# Binder design against a Chloroflexota PD(D/E)XK endonuclease domain-containing protein

Target sequence: MESQMKRDTNLIGDLTEIEVTRALLRSGRRLLKPLASSERYDIAIDNGDGSLTRVQCKTGVLTAGRIVFRVCSTDGRRPRGVPYVGFVDAFAIFCPQNGKSYLVPLSVVANCRTMSALRAVPALNNQKRGIREAAEFEITSK

Starting minibinder: MKKITLEEFKALVKEYLGEDPEDFEPEDYGVIFDEDDLNATEEDAKQVIESFKDEGLVNFAQVGGDIYAEVAQ

Modelled complex:
Amino acid sequence: MESQMKRDTNLIGDLTEIEVTRALLRSGRRLLKPLASSERYDIAIDNGDGSLTRVQCKTGVLTAGRIVFRVCSTDGRRPRGVPYVGFVDAFAIFCPQNGKSYLVPLSVVANCRTMSALRAVPALNNQKRGIREAAEFEITSK
Amino acid sequence: MKKITLEEFKALVKEYLGEDPEDFEPEDYGVIFDEDDLNATEEDAKQVIESFKDEGLVNFAQVGGDIYAEVAQ
Repeated sequence: MESQMKRDTNLIGDLTEIEVTRALLRSGRRLLKPLASSERYDIAIDNGDGSLTRVQCKTGVLTAGRIVFRVCSTDGRRPRGVPYVGFVDAFAIFCPQNGKSYLVPLSVVANCRTMSALRAVPALNNQKRGIREAAEFEITSK
Repeated sequence: MKKITLEEFKALVKEYLGEDPEDFEPEDYGVIFDEDDLNATEEDAKQVIESFKDEGLVNFAQVGGDIYAEVAQ
């Protein structure tokens, strides 16, 4: 058992990783797990061509029609830009409020320093410019 | 959660995130609720900040050009 320093946080993170893993597997992806817990990614997708997609799992919070998630590490008290560049290729987001998971390439949120969001509802003014539509990134069954 | 000025935002970015805010805009450091888009309010900024208060040293949200911040304790 971990030392109790993050009991509730560890459980939430564990559940998120489980839900993301389930969604990725159901989508037909092959997955690898790093042995060392010090890696900046939680899971890797084996792309089948000799390359890997390194994935960091995040819990998304649905608020005001957006699924909000952090794009920096929890120990990024002094981030030097996007802290996952060079170490992570994508975020996988589980949103407990709607039960869905999303796979978001790092490049989609590269301009975001601390948080980003996916639009879960249509814009009121039918605006589509600069919008990250959640449905475009949803992990769906094969 | 406090409504802050642009000057206060820059100070918080320097102090808690170790970044030079002259290189970035406030919208790069949080969730922006464009009021024309989803009719977001100050209460939505509060929800974002409260939902992530334990996951960072400082959190930002913007509604209608107003910047809101909370420093983790």

Every structure and outcome here was computed, so the verdicts reflect predicted interfaces rather than measured affinities.

## The central strands and neighbouring loops

Round 1 gave the binder aspartate in place of Glu15, leucine in place of Tyr16 and serine in place of Asn59. Annotation: predicted affinity-neutral, so the start remained the running best. Ser59, on the binder's second strand, kept the hydrogen bond to target Arg70 but lost contact with target Met115. The two first-helix positions had little contact before or after.

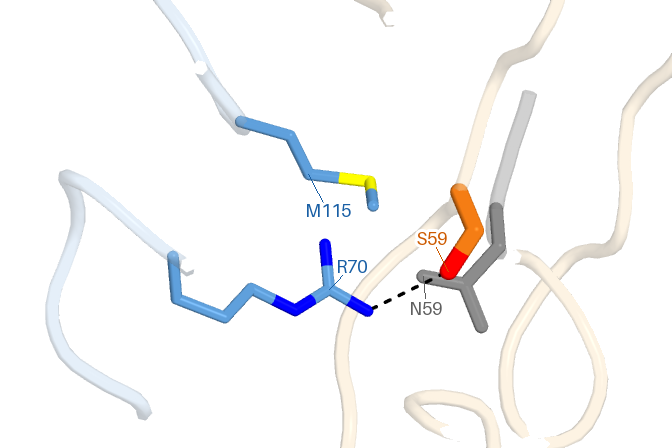
Serine in place of Asn59 near target Arg70 and Met115, with old side chains gray, new ones orange and target residues blue throughout the close-ups. Only one of the repeated predictions is pictured each time, with dashes for its possible hydrogen bonds; the text goes by what most predictions agree on, which may be fewer bonds.

Round 2 tried aspartate in place of Tyr29 and leucine in place of Val48. The thing to know about this pair is that it weakened the predicted interaction and was dropped. No reliable pose emerged. Tyr29 had rested against target Arg113, and Val48 against target Val68 and Met115; losing the ring or crowding that nonpolar patch could have been responsible.

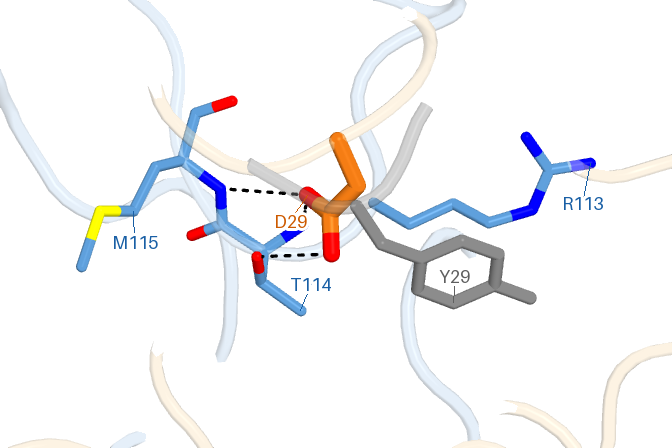
Aspartate in place of Tyr29, with target Arg113, Thr114 and Met115.

Round 3 put glutamate in place of Phe52 and tryptophan in place of Asn59. My read: probably a large loss in predicted affinity, so neither was kept. The complex could not be modelled confidently. From the second helix, Phe52 had covered target Val61, Val68, Phe69, Arg70 and Met115. A charge likely suited that largely nonpolar surface poorly, though the bulky tryptophan may also have interfered.

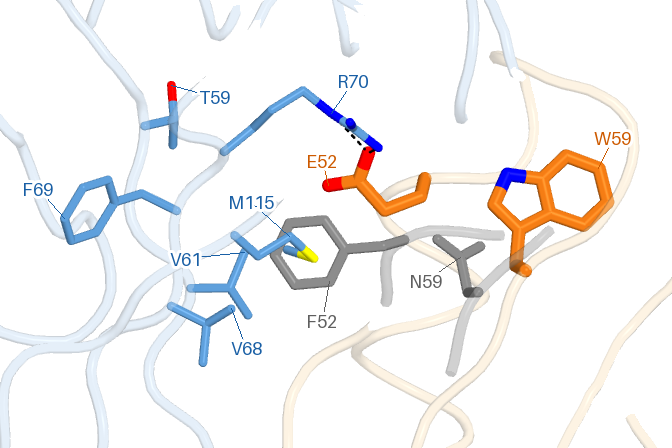
Glutamate in place of Phe52 and tryptophan in place of Asn59, with target Val61, Val68, Phe69, Arg70 and Met115.

Round 4 brought lysine in place of Tyr16, isoleucine in place of Leu17 and lysine in place of Asn39. Annotation: strongly affinity-reducing in the prediction, and discarded. The binder's placement became uncertain. Leu17 had leaned on target Pro79, while the others had little contact. Added positive charge may have been unwelcome near this arginine-rich site.

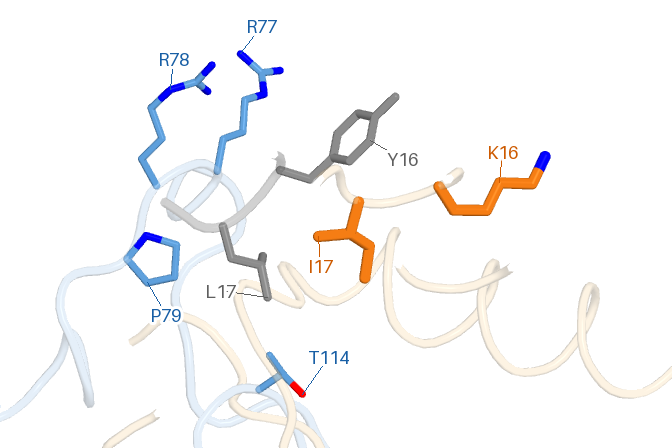
Isoleucine in place of Leu17 and lysine in place of Tyr16, laid onto the earlier pose by target Arg77, Arg78, Pro79 and Thr114.

Round 5 used valine in place of Ile32 and asparagine in place of Leu57. The thing to know is that these strengthened the predicted interaction, making a new running best. Leu57 had only grazed target Arg78, whereas Asn57 hydrogen-bonded to the backbone of target Arg78 and Pro79, plausibly because an amide suits exposed loop backbone. Binder Glu55 also gained a salt bridge to target Arg70. Position 32 stayed marginal, but the changes were not tested separately.

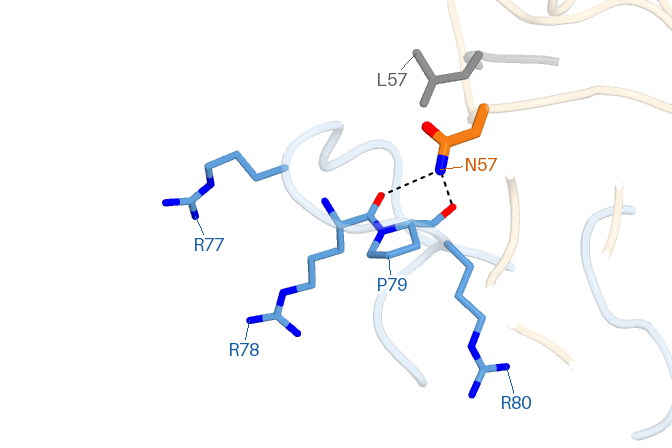
Asparagine in place of Leu57, beside the target loop from Arg77 to Arg80.

Round 6 combined isoleucine in place of Tyr29, alanine in place of Val31 and methionine in place of Gly56. Here's my read: probably a steep fall in predicted affinity, leaving the running best unchanged. There was no trustworthy pose. Val31 had touched target Val68 and Met115, and Gly56 had skimmed target Arg70. As in round 2, Tyr29's ring was removed from target Arg113, making that a shared suspect.

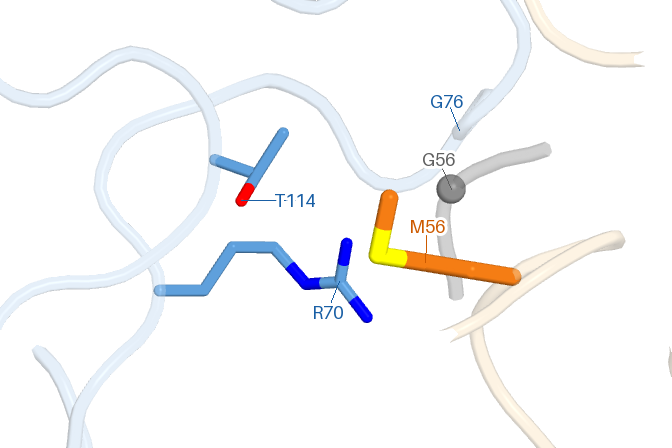
Methionine in place of Gly56, with target Arg70, Gly76 and Thr114.

Round 7 introduced leucine in place of Gln47, methionine in place of Gly56 and valine in place of Asn59. Annotation: predicted affinity-enhancing, and all three entered the running best. Leu47 traded a hydrogen bond to target Thr63 for packing against target Val61 and Thr63, while binder Asp44 picked up a bond to that threonine. Met56 reached across target Arg70, Cys72, Thr114 and Met115. Val59 gave up the bond to target Arg70. Broader nonpolar coverage probably outweighed the lost bonds, and Met56 was evidently acceptable in this company.

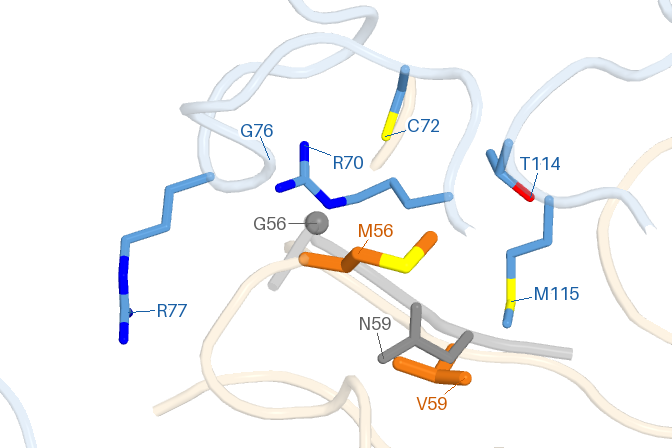
Methionine in place of Gly56 and valine in place of Asn59, with target Arg70, Cys72, Thr114 and Met115.

## The Arg66 side and the edges of the site

Round 8 placed alanine in place of Val31, proline in place of Leu38 and valine in place of Ala61. The thing to know is that the predicted interaction grew stronger, and this became the running best. Ala31 retained target Val68 but released Met115. Pro38 abandoned leucine's contacts with target Ala64, Gly65, Arg66 and Arg119, and the binder's Val61 made no lasting contact. However, binder Asp34 and Asp37 gained salt bridges to target Arg66, perhaps because proline reshaped their loop. Ala31's acceptance further implicated the loss of Tyr29 in round 6.

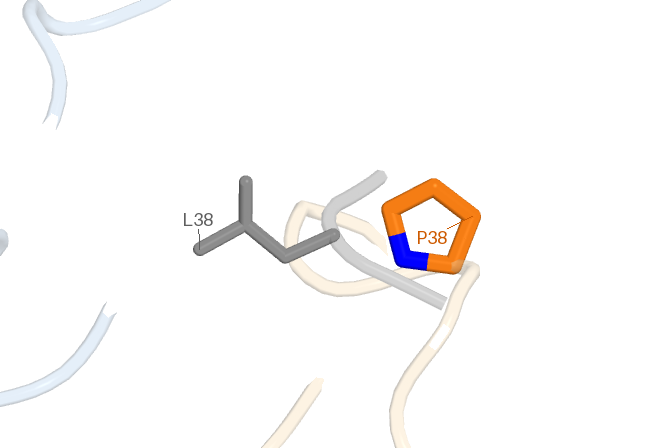
Proline in place of Leu38, with the old binder laid onto the new pose and no target residue close enough to draw.

Round 9 tested asparagine in place of Gly30, glutamate in place of Asp36 and leucine in place of Val59. My read: probably much lower predicted affinity, so the set was left behind. Position 30 lost its backbone hydrogen bond to target Thr114, and position 36 its salt bridge to target Arg119. Leu59 pressed against target Met115, but binder Met56 lost that contact and Ala31 moved off target Val68, suggesting a shifted fit.

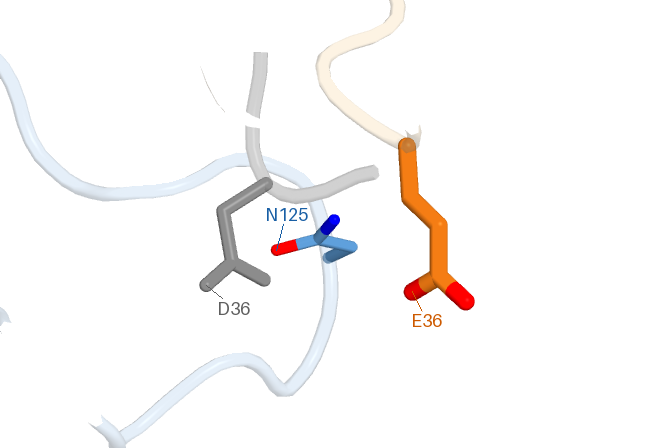
Glutamate in place of Asp36 near target Asn125, with the old binder laid onto the new pose.

Round 10 had alanine in place of Val32, threonine in place of Glu35 and serine in place of Asp37. Annotation: predicted affinity-reducing, and not retained. Positions 32 and 35 had offered little contact. Neutral Ser37 only brushed target Arg66, so losing aspartate's salt bridge seemed the likeliest cost.

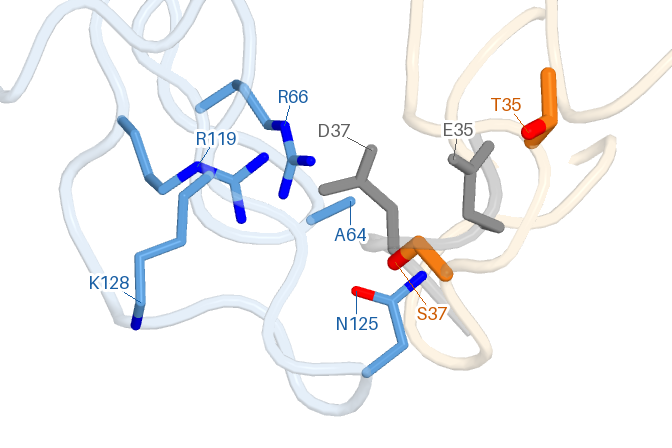
Serine in place of Asp37 and threonine in place of Glu35, with target Ala64, Arg66 and Arg119.

Round 11 took glycine in place of Asp28, glutamate in place of Tyr29 and asparagine in place of Glu50. The thing to know is that they greatly weakened the predicted interaction and were rejected. No dependable pose remained. Asp28 had bonded backbone to backbone with target Arg113, while Glu50 had no regular partner. Glycine may have loosened the loop, and a second acidic substitute for Tyr29 suggested that opposite charge could not replace ring packing.

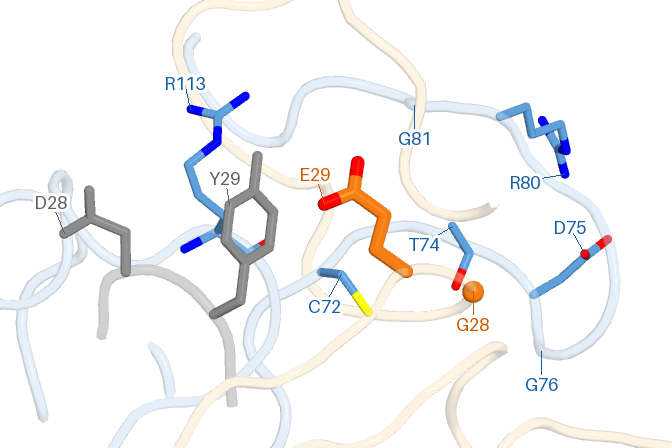
Glutamate in place of Tyr29 and glycine in place of Asp28, laid onto the earlier pose with target Cys72, Arg80 and Arg113.

Round 12 set valine in place of Glu19, leucine in place of Ala40 and aspartate in place of Glu55. Here's my read: probably a major loss of predicted affinity, and the running best stood. The salt bridges from Glu19 to target Arg113 and from Glu55 to target Arg70 both vanished. Valine has no charge, and aspartate presumably lacked the reach. Leu40 stayed at the fringe, near target Ala64.

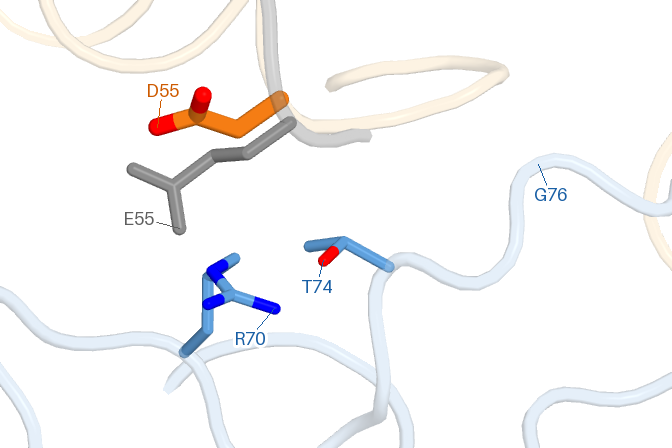
Aspartate in place of Glu55, with target Arg70, Thr74 and Gly76.

Round 13 involved leucine in place of Phe33, valine in place of Ala40 and glutamine in place of Asp54. Annotation: sharply affinity-reducing as modelled, and not carried forward. Phe33, on the first strand, had lain against target Thr63, Ala64 and Arg66; leucine scarcely reached that surface. Binder Asp34 and Asp37 also lost their bridges to target Arg66, hinting that the ring supported them. Val40 settled against target Ala64, and position 54 remained unengaged.

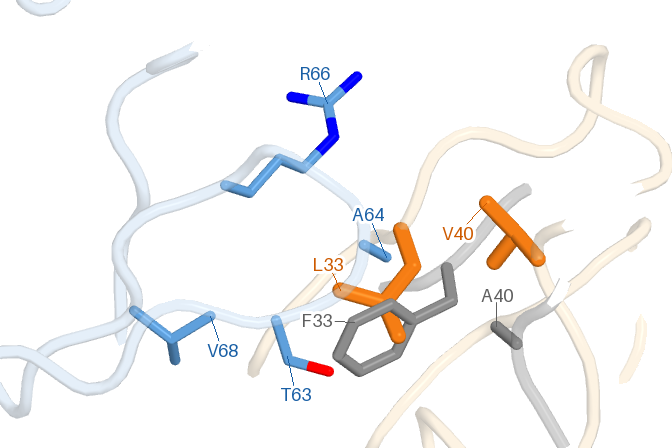
Leucine in place of Phe33 and valine in place of Ala40, with target Thr63, Ala64, Arg66 and Val68.

Round 14 grouped glutamate in place of Asp36, arginine in place of Lys53 and threonine in place of Glu55. The thing to know is that the predicted interaction became far weaker, so none stayed. Glu36 again missed target Arg119, bonding instead to target Gln127. Thr55 made a hydrogen bond to target Arg70 where there had been a salt bridge, and position 53 still had no partner. Neutral partnerships apparently could not replace the charged pairs.

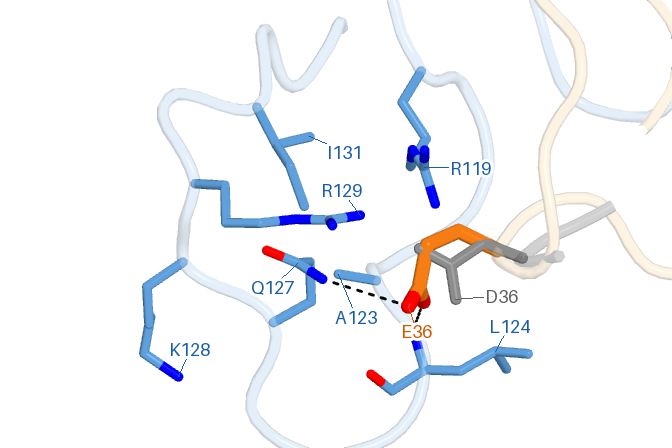
Glutamate in place of Asp36, with target Arg119, Gln127 and their neighbours.

Round 15 paired alanine in place of Glu35 with tyrosine in place of Asp37 and glutamate in place of Asp54. My read: probably a loss in predicted affinity, with the running best unchanged. Tyr37 lay against target Arg66 and hydrogen-bonded to it, but the salt bridges from binder positions 34 and 37 were gone. The other changed residues stayed clear of the target. As with serine, the missing charge seemed to matter.

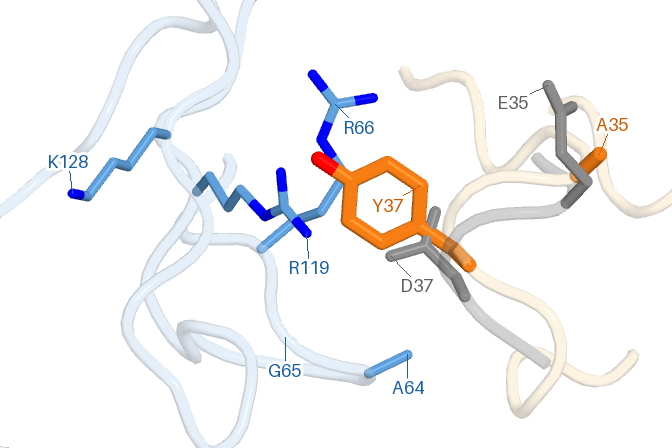
Tyrosine in place of Asp37 and alanine in place of Glu35, with target Ala64, Arg66 and Arg119.

## Around the target's Arg113 and Thr114

Round 16 substituted arginine in place of Gly30 and tyrosine in place of Lys53. Annotation: heavily affinity-reducing by prediction, and set aside. The pose was unresolved. Lys53 had made no stable contact, but Gly30's backbone had bonded to target Thr114, an approach that may leave little room for a side chain.

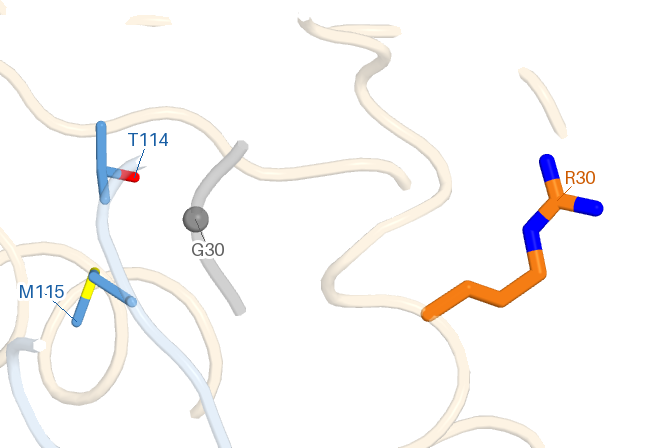
Arginine in place of Gly30, laid onto the earlier pose beside target Thr114 and Met115.

Round 17 carried glutamine in place of Leu17, glutamate in place of Asp54 and glutamine in place of Ala72. The thing to know is that this weakened the predicted interaction and was not adopted. Leu17 had by then been resting on target Thr114, while Gln17 lay against target Pro79. Positions 54 and 72 stayed out of contact, and the contacts did not clearly explain the decline.

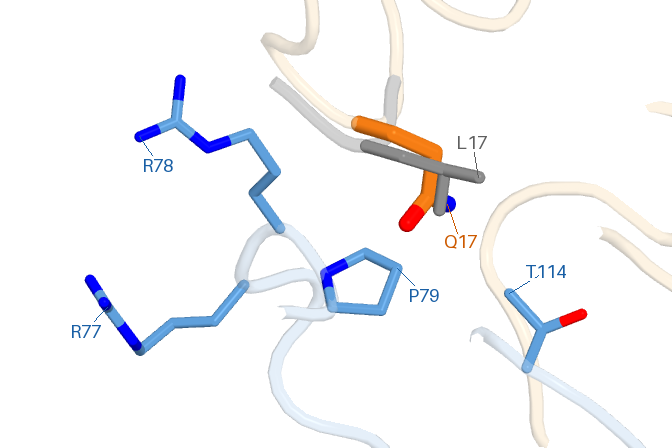
Glutamine in place of Leu17, with target Arg77, Arg78, Pro79 and Thr114.

Round 18 examined isoleucine in place of Phe24, aspartate in place of Gly30 and threonine in place of Ser51. Here's my read: probably a large drop in predicted affinity, so the running best held. Ile24 largely lost the ring's contact with target Arg113, while Thr51 still met target Val61. Asp30 hydrogen-bonded to target Thr114 and Met115, but binder Leu47 left target Thr63. The new bonds may have come at the expense of the wider fit.

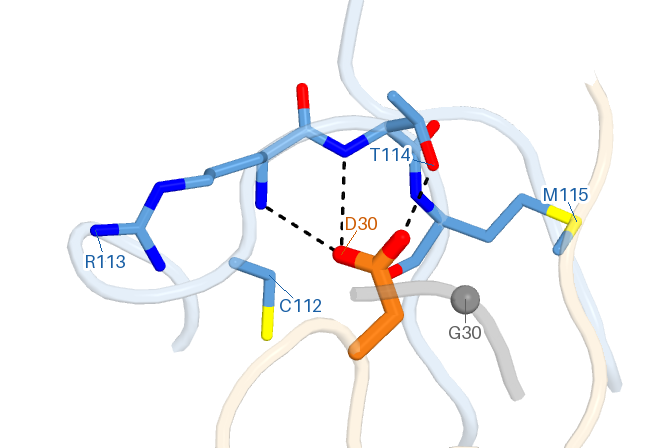
Aspartate in place of Gly30 by target Cys112 through Met115, with the old binder laid onto the new pose.

Round 19 put proline in place of Asp28 and leucine in place of Ser51. Annotation: predicted to be severely affinity-reducing, and dropped. No convincing pose was found. Proline restricts the backbone and lacks an amide hydrogen, which could have disrupted the pairing with target Arg113. Leucine may also have been too large against target Val61.

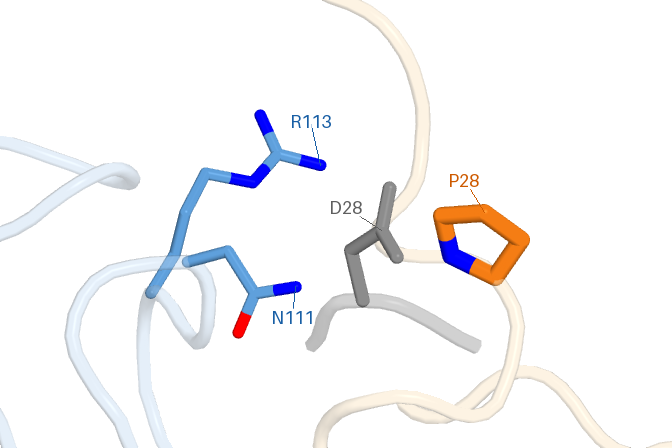
Proline in place of Asp28, with target Asn111 and Arg113.

## What the target wants

The overall best was the round 8 design, carrying the changes from rounds 5, 7 and 8. It had a confidently modelled interface and far better predicted binding than the start.

Final sequence: MKKITLEEFKALVKEYLGEDPEDFEPEDYGAVFDEDDPNATEEDAKLVIESFKDEMNVVFVQVGGDIYAEVAQ

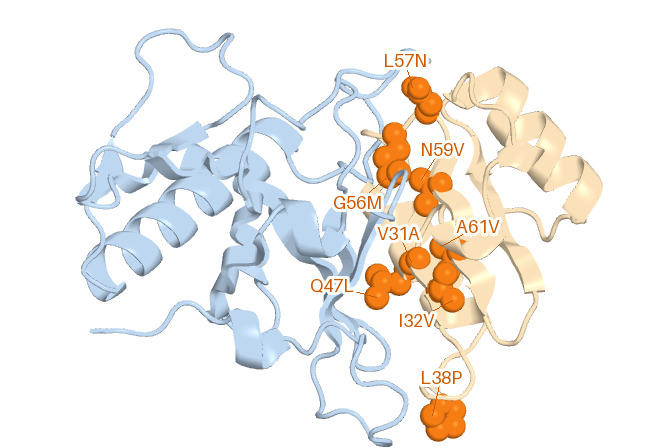
The whole final complex, with the target pale blue, the binder pale orange and side chains differing from the start as orange spheres.

The predictions favored a nonpolar centre, with binder Phe52, Val48, Leu47, Ala31 and Met56 covering the surface around target Val61, Val68 and Met115. Aromatic rings suited its flanks: binder Phe33 against target Thr63, Ala64 and Arg66, and binder Phe24 and Tyr29 against target Arg113.

Around that centre, they favored acids of the right length. Binder Glu19 met target Arg113, binder Glu55 met target Arg70, binder Asp34 and Asp37 met target Arg66, and binder Asp36 met target Arg119. Backbone bonds from binder Asp28 and Gly30 held target Arg113 and Thr114, while binder Asn57 supplied an amide for the backbone of target Arg78.

The predictions argued against removing those rings, neutralizing or resizing those acids, replacing Asp28 or Gly30, enlarging Ser51, or putting anything bulkier than valine at binder position 59. Because every round combined changes, these preferences remained inferences, firmest where different replacements at one position fared alike.